The target is a bacterial toxin with the sequence: MKTYSWDTKKNETLKKLRGISFEEIVYYLSAGHLMDVIDNNKYPDQSIFVIEMNKYIYLVPFKETENQITLITIFKSRKATKKYLKSRK

Starting antibody Fv, with heavy (HC) and light (LC) chains each numbered sequentially: VH: EVQLVESGGGLVQPGGSLRLSCAASGFSISSYKMSWVRQAPGKGLEWVASIWPSAGLIDYADSVKGRFTISADTSKNTAYLQMNSLRAEDTAVYYCARDDSNIRAMDLWGQGTLVTVSS VL: DIQMTQSPSSLSASVGDRVTITCRASQDIEAHLAWYQQKPGKAPKLLIYSAFFLQSGVPSRFSGSGSGTDFTLTISSLQPEDFATYYCQQDDSNLLTFGQGTKVEIK

Modelled complex:
């Protein structure tokens, strides 16, 4: 199976300033919280995981090779939360 | 060492044309989004155009659309900005910049080349 | 187009001061914001990307915060080399826009 990787310094910054980590993302992916995978029209070398966490949508841009998925960053998206979770009220 | 060098600026009359070059060394432009950003004397920064050479994705600011053409020659590792129908308000220092998809910001800039549009 | 409004347009400060510059987007840009420093006659230099990540080689006295529409660049203890003009820039849209700049001058 493919392995996950990320920038360690970014991960520490995310933990410190946003209380979220790439390890958490891997956990939620394995637990079936992936809502969608979309293309990144601004950075065509990337796709985006659409992940539900605690009633919010987090977008996780990533690059993929045959053997590896590199997670680039994590951000909470109010726009995506409205789009993917609106029907679940 | 990574670097961007702009060239091709100069003095031109209104309605004229210039072609700017942005030569990259130490990395391949095919792996990055390349942008032109200009700065009029004493003014702020204004994005002009971007190209992702490997994907053929191109975007222009409304102020230059139809007059400027961004392009890239990956075999020469050089991006270009063809500027036609130049106006006085196009007078600026033109920077090229590299946008790394891991950062999603312009992490490398050239020194700039001055374009002066004047009678 | 997404408009970026910086505030203040200029400020005067002394070495050692804490300096705060704000940037407001005309619509929600999530965390798609970078901060640049520019000194006279020089190209801009990236300081902060994605609202809060510090670029390699940038001193830790610089920090960024915010999401959505309101963003802040903070210099915790201003140094002589920090007198410059600062720009925010959004990349939420394919049409990139910069704030109008904030000039930080010696008091």
């Amino acid at each position: 199976m493919k392995t996950y990787s990320w920038d360690t310094k970014k991960n520490e910054t995310l933990k410190k300033l946003r209380g979220i980590s790439f390890e958490e993302i891997v956990y939620y992916l394995s637990a079936g919280h992936l809502m969608d995978v979309i293309d990144n029209n601004k950075y065509p070398d990337q796709s985006i995981f659409v992940i539900e966490m605690n009633k919010y949508i987090y977008l996780v841009p990533f690059k993929e090779t045959e053997n590896q998925i590199t997670l680039i960053t994590i951000f909470k998206s109010r726009k995506a939360t409205k789009k993917y979770l609106k029907s679940r009220k | 060492e990574v670097q961007l060098v702009e060239s091709g600026g100069g003095l031109v009359q209104p309605g004229g044309s210039l072609r700017l070059s942005c030569a990259a060394s130490g990395f391949s432009i095919s792996s990055y989004k390349m942008s032109w950003v200009r700065q009029a004397p004493g003014k702020g920064l204004e994005w002009v155009a971007s190209i992702w050479p490997s994907a053929g994705l191109i975007d222009y600011a409304d102020s230059v659309k139809g007059r400027f053409t961004i392009s890239a020659d990956t075999s020469k590792n050089t991006a270009y900005l063809q500027m036609n129908s130049l106006r006085a308000e196009d007078t600026a220092v033109y920077y090229c910049a590299r946008d790394d998809s891991n950062i999603r910001a312009m992490d490398l800039w050239g020194q700039g080349t001055l374009v002066t549009v004047s009678s | 187009d997404i408009q970026m409004t910086q505030s203040p347009s200029s400020l005067s400060a002394s070495v050692g001061d804490r300096v705060t510059i704000t940037c407001r987007a005309s619509q929600d840009i999530e965390a798609h914001l970078a901060w640049y420093q520019q000194k006279p006659g020089k190209a801009p230099k990236l300081l902060i990307y994605s609202a809060f990540f510090l670029q390699s080689g940038v001193p830790s006295r610089f920090s960024g915060s915010g999401s959505g529409t309101d963003f802040t660049l903070t210099i915790s203890s201003l140094q002589p080399e920090d007198f410059a003009t600062y720009y925010c820039q959004q990349d939420d849209s394919n049409l990139l826009t910069f704030g109008q700049g904030t000039k930080v001058e010696i008091k």

All structures and effects on binding described here came from computer predictions, not measurements.

## Candidate 1: HC position 104

HC arginine 104 to lysine, in CDR-H3, was computed to be neutral, so the starting design remained the incumbent, the best so far. Arg104 had rested against target Tyr43, close to the like charge of target Lys42. Lysine kept the ring contact, avoided that close approach and hydrogen-bonded to target Gln46, but this tidier arrangement brought no predicted advantage.

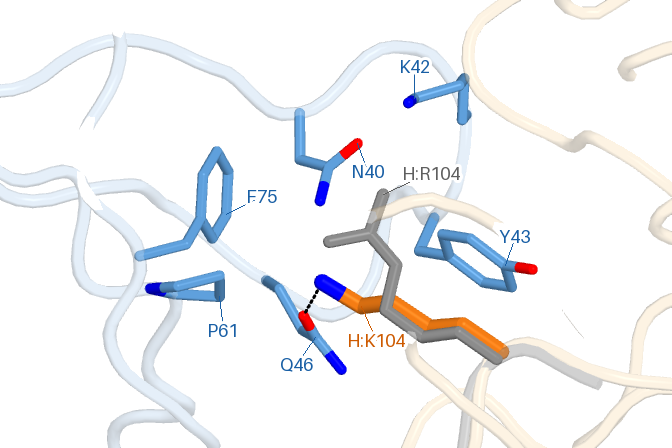
HC arginine 104 (gray) to lysine (orange), with target residues including Lys42, Tyr43 and Gln46 in blue. Here and below, any dashes link polar atoms that lie close in one sampled model; the discussion ignores those that don't recur across predictions.

## Candidate 2: HC position 102

For HC asparagine 102 to aspartate, also in CDR-H3, the predicted effect was negligible, and the swap was dropped. The backbone hydrogen bond to target Lys10 survived, while a hydrogen bond to target Lys63 became a salt bridge. HC Arg104 also reached target Gln46 and Pro61. The cost of stripping water from a charged group may have offset these gains.

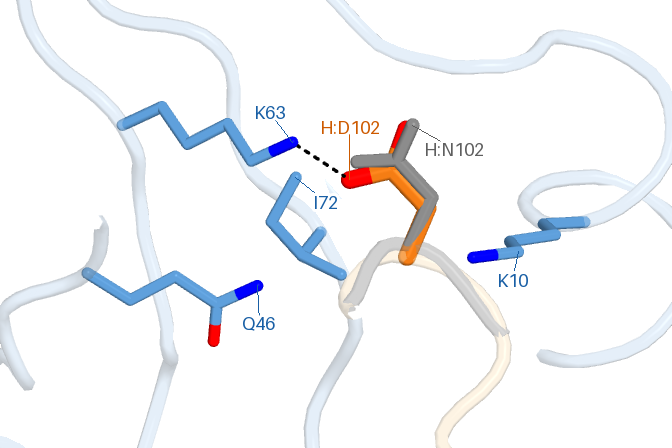
HC asparagine 102 to aspartate, with target Lys10 and Lys63.

## Candidate 3: LC position 94

LC asparagine 94 to arginine, in CDR-L3, had a positive predicted effect and gave a new incumbent. Both side chains lay against target Lys42, and no new interaction appeared, so the contacts did not explain the gain.

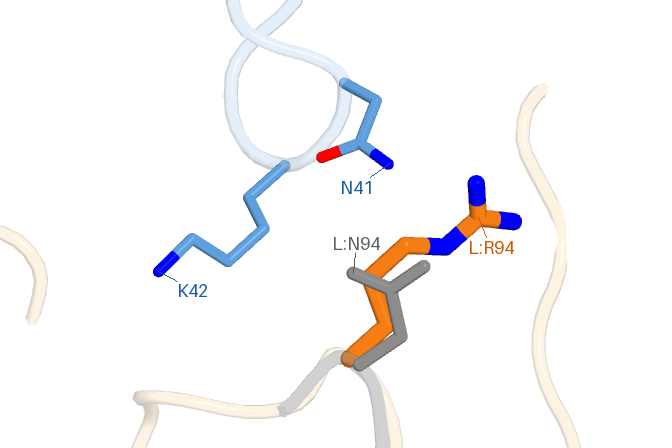
LC asparagine 94 to arginine, beside target Asn41 and Lys42.

## Candidate 4: HC position 102

HC asparagine 102 to aspartate, now alongside LC Arg94, was again computed to be neutral and was not kept. Aspartate once more held the backbone bond to target Lys10 and paired with target Lys63. In both backgrounds, a salt bridge served about as well as the hydrogen bond it replaced.

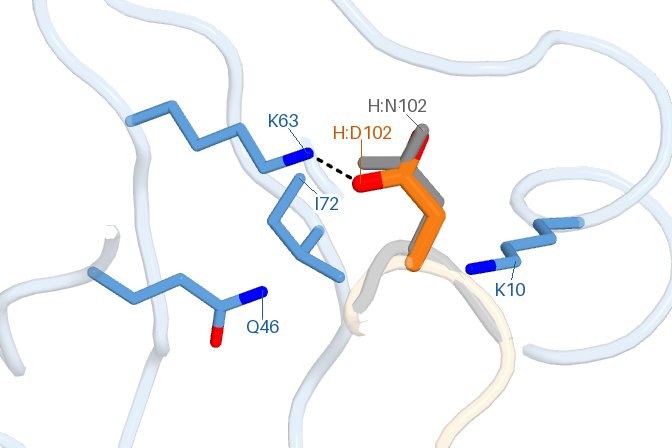
HC asparagine 102 to aspartate, among target Lys10, Gln46, Lys63 and Ile72.

## Candidate 5: HC position 101

The CDR-H3 swap of HC serine 101 to aspartate was computed to be unfavorable and was discarded. Serine had touched target Tyr43 and hydrogen-bonded to target Asp45 and Lys63, as a hydroxyl can by both donating and accepting. Aspartate gained a salt bridge to Lys63 and another bond to target Gln46, but placed its negative charge beside Asp45. HC Trp52 also lost contact with Asp45, and HC Asn102 lost its bond to Lys63. Repulsion and disturbed neighbors probably outweighed the new pairing.

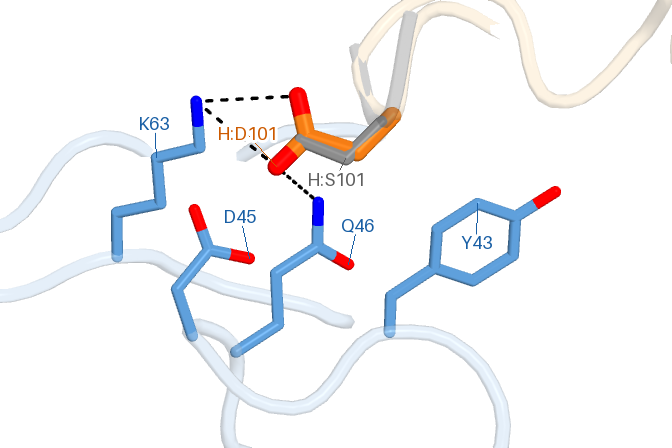
HC serine 101 to aspartate, with target Tyr43, Asp45, Gln46 and Lys63.

## Candidate 6: LC position 52

The predicted effect of LC phenylalanine 52 to serine, in CDR-L2, was strongly negative, and the incumbent stood. The ring had covered a helical patch formed by target Thr13, Leu14, Leu17 and Arg18. The variant could not be placed reliably on the target, leaving its contacts unknown. A small polar side chain presumably could not replace that broad hydrophobic cover.

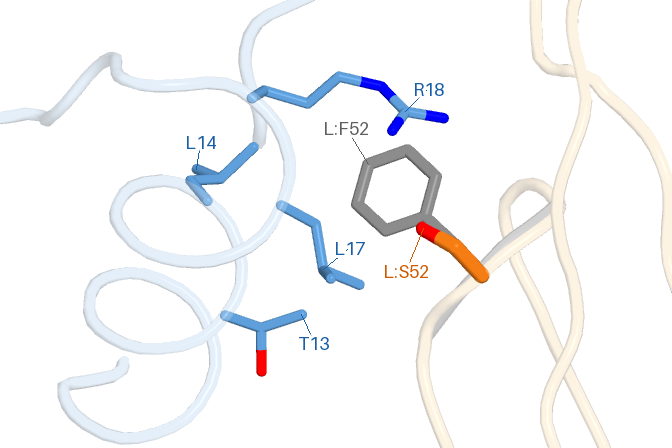
LC phenylalanine 52 to serine, overlaid on the earlier design's pose, with target Thr13, Leu14, Leu17 and Arg18.

## Candidate 7: LC position 93

LC serine 93 to asparagine, in CDR-L3, left predicted binding about level and was not retained. Either residue only grazed target Lys42, which may explain the indifference. A new hydrogen bond from LC His32 to that lysine brought no evident benefit.

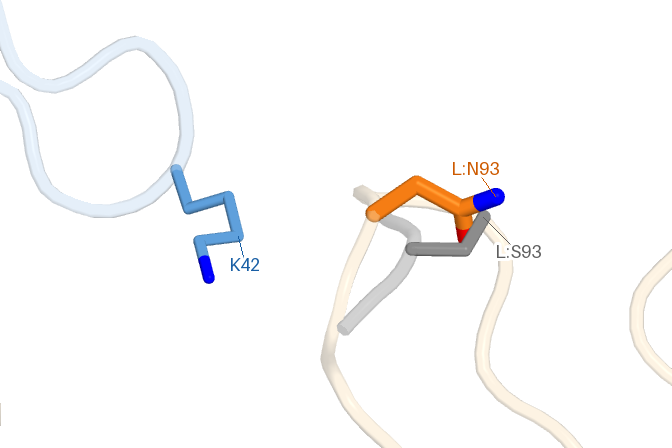
LC serine 93 to asparagine, near target Lys42.

## Candidate 8: LC position 52

LC phenylalanine 52 to methionine was computed to be unfavorable, so phenylalanine stayed. Methionine still met target Leu14, Leu17 and Arg18 but no longer reached Thr13. The penalty was smaller than with serine, suggesting that a flexible hydrophobic chain could partly substitute for a broad, rigid ring on this helix.

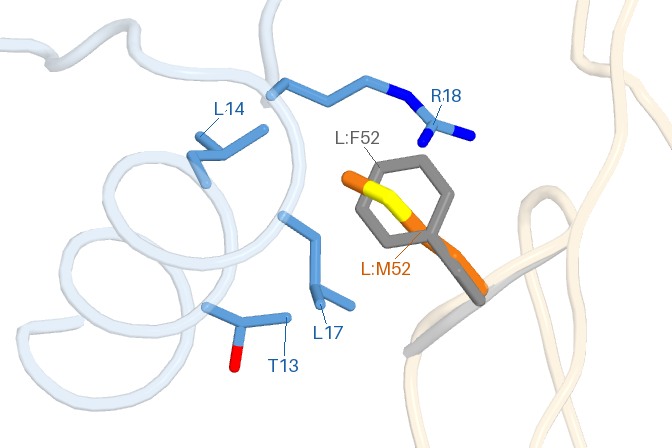
LC phenylalanine 52 to methionine, with target Thr13, Leu14, Leu17 and Arg18.

## Candidate 9: LC position 31

LC alanine 31 to glutamate, in CDR-L1, was computed to be favorable and joined LC Arg94 in the incumbent. Alanine had made no consistent contact, whereas the longer, acidic glutamate formed a salt bridge with target Arg18. HC Trp52 also gained a hydrogen bond to the backbone of target Lys42. The benefit plausibly came from giving an idle position a charged partner without sacrificing an existing bond.

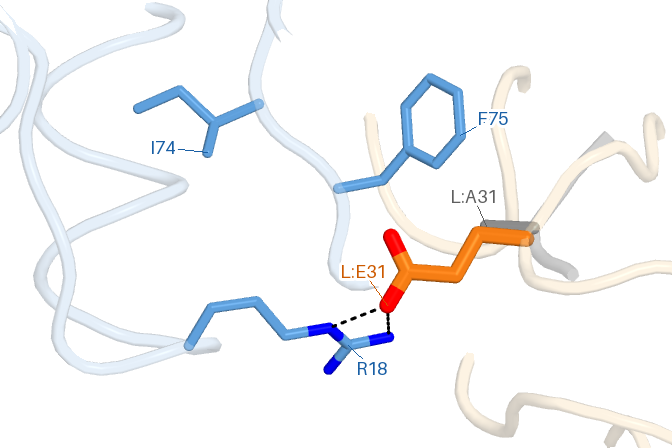
LC alanine 31 to glutamate, with target Arg18, Ile74 and Phe75.

## Candidate 10: HC position 57

With HC leucine 57 to glutamine, in CDR-H2, the predicted effect was neutral and the incumbent was unchanged. Glutamine preserved leucine's contact with target Pro44, and its amide bonded to the backbone of target Asn41, which LC Arg94 now touched too. However, HC Trp52 lost its bond to the target Lys42 backbone, so the changes may have canceled.

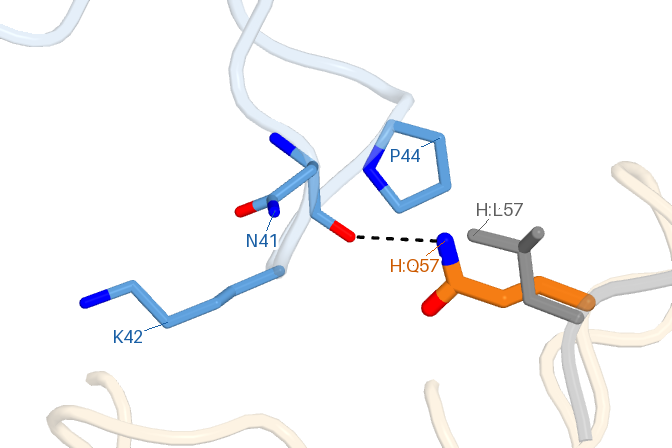
HC leucine 57 to glutamine, beside target Asn41, Lys42 and Pro44.

## Candidate 11: HC positions 57, 102 and 104

This candidate combined HC leucine 57 to glutamine, HC asparagine 102 to aspartate and HC arginine 104 to methionine. The predicted effect was positive, and all three swaps entered the incumbent.

HC Gln57 again bonded to the target Asn41 backbone, and HC Asp102 paired with target Lys63. HC Met104 removed the positive charge near target Lys42, kept arginine's contacts with target Tyr43 and Pro61, and added Phe75, all suitable neighbors for a nonpolar chain. Elsewhere, HC Lys33 bonded to the target Lys42 backbone, while HC Trp52 and LC Asp92 lost their bonds to that residue. LC Glu30 gained bonds to the backbone of target Arg78 and Lys79.

The first two swaps had been neutral separately, but methionine was never tried alone, so the gain could be assigned only to the combination.

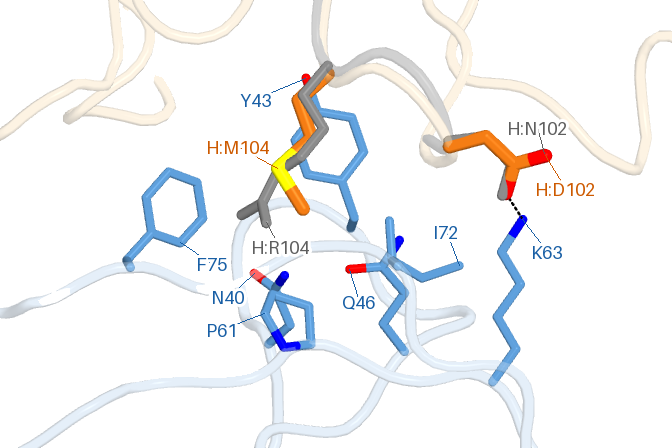
HC arginine 104 to methionine and asparagine 102 to aspartate, with target Tyr43, Pro61, Lys63 and Phe75.

## Candidate 12: LC position 49

The framework swap LC tyrosine 49 to threonine had little predicted effect and was set aside. The shorter side chain gave up tyrosine's contact with target Lys10, and LC Asp91 lost a hydrogen bond to target Tyr43. Meanwhile, HC Met104 reached target Thr73 and LC Asp28 settled against target Lys79. Either the tyrosine contributed little or these adjustments compensated.

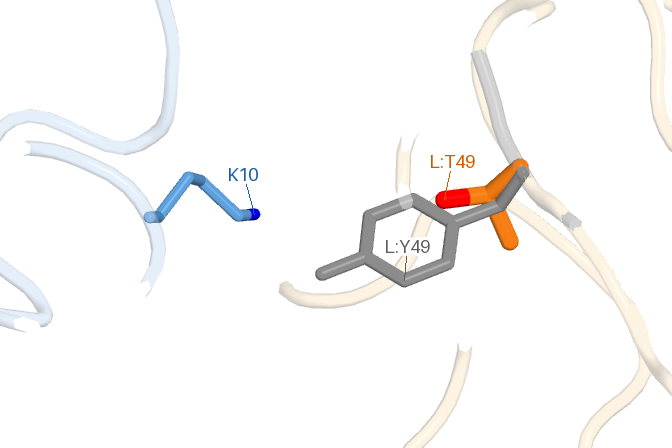
LC tyrosine 49 to threonine, with target Lys10.

## Candidate 13: LC position 91

LC aspartate 91 to glutamate, in CDR-L3, was computed to be neutral, leaving the incumbent in place. The longer acid kept its backbone bond to target Lys42 and traded a hydrogen bond with target Tyr43 for a salt bridge with Lys42. LC Glu30 met target Phe75 but released the backbone of target Arg78 and Lys79. The exchange appeared roughly even.

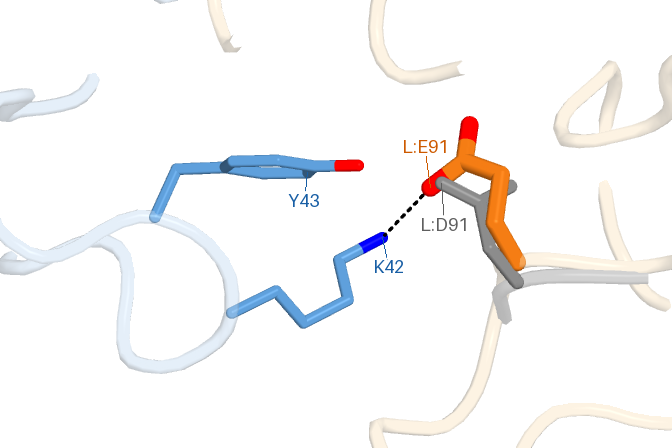
LC aspartate 91 to glutamate, beside target Lys42 and Tyr43.

## Candidate 14: HC position 101

For HC serine 101 to threonine, the predicted effect was negative, and serine was retained. Threonine preserved the contact with target Tyr43 and the bonds to target Asp45, Gln46 and Lys63, while also pressing against Asp45. No lost contact explained the decline. Together with the aspartate result, it hinted that this site had little room for anything larger than serine.

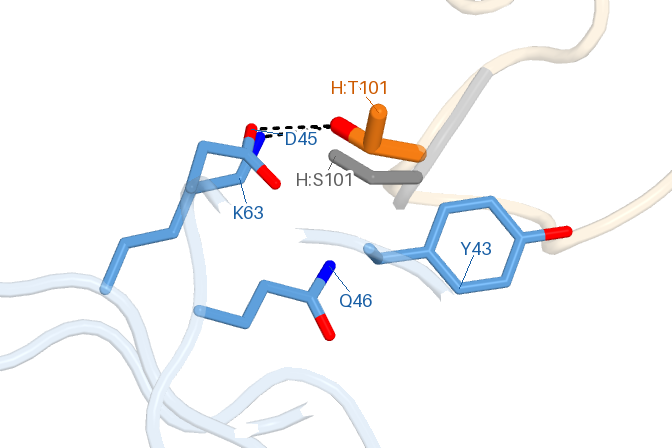
HC serine 101 to threonine, among target Tyr43, Asp45, Gln46 and Lys63.

## Candidate 15: HC positions 52 and 101, LC position 30

HC tryptophan 52 to aspartate, HC serine 101 to threonine and LC glutamate 30 to aspartate were together computed to be strongly unfavorable, and none was kept. No dependable model of the complex emerged.

In the incumbent, HC Trp52 in CDR-H2 lay across target Tyr43, Pro44 and Asp45, so aspartate would have removed a large ring and might have repelled Asp45. LC Glu30 in CDR-L1 bonded to target Ser77 and the backbone of Arg78 and Lys79, which a shorter acid might have missed. Threonine had already been unfavorable alone, but each swap's share of this larger loss remained unknown.

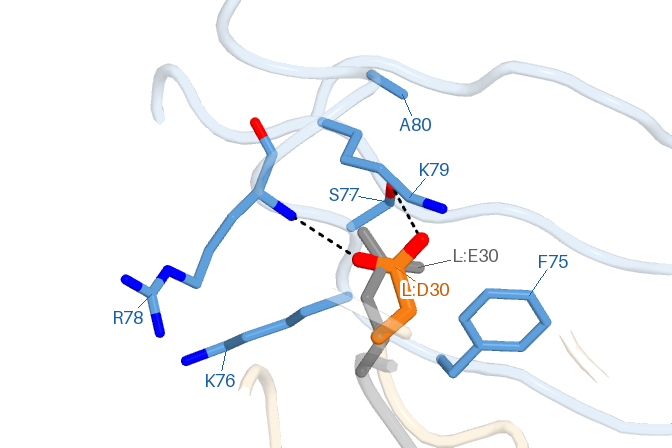
LC glutamate 30 to aspartate, with target Phe75, Ser77, Arg78 and Lys79.

## The resulting design

Candidate 11 was the overall best, with a strongly positive predicted effect relative to the start. It carried HC Gln57, Asp102 and Met104, plus LC Glu31 and Arg94.

Its sequence was: VH: EVQLVESGGGLVQPGGSLRLSCAASGFSISSYKMSWVRQAPGKGLEWVASIWPSAGQIDYADSVKGRFTISADTSKNTAYLQMNSLRAEDTAVYYCARDDSDIMAMDLWGQGTLVTVSS VL: DIQMTQSPSSLSASVGDRVTITCRASQDIEEHLAWYQQKPGKAPKLLIYSAFFLQSGVPSRFSGSGSGTDFTLTISSLQPEDFATYYCQQDDSRLLTFGQGTKVEIK

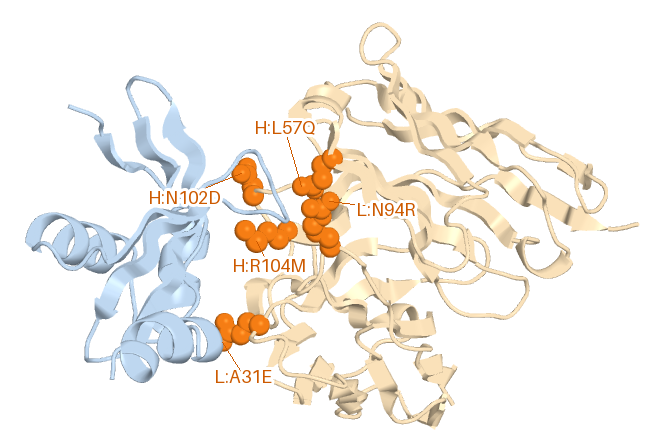
The final complex, with the target pale blue, the binder pale orange and side chains changed from the start as orange spheres.

## What the predictions favored

The predictions favored an aromatic ring at LC 52, alongside LC Phe53, on the target helix around Leu14. The target loop from Asn41 to Gln46 was held by the large ring of HC Trp52, by HC Asp99 bonding to target Tyr43, and by a small hydroxyl side chain at HC 101.

Acids suited the target's basic residues: LC Glu31 paired with Arg18, LC Asp28 with Arg78 and LC Asp92 with Lys79, while LC Glu30 gripped the nearby target backbone. Arginine was preferred at LC 94, for unclear reasons. An amide at HC 57, an acid at HC 102 and a nonpolar chain at HC 104 were favored as a set.

The predictions argued against replacing the ring at LC 52, enlarging or adding negative charge to HC Ser101, and combining threonine there with aspartates at HC 52 and LC 30. Simply trading an existing hydrogen bond for a salt bridge offered no computed gain on its own.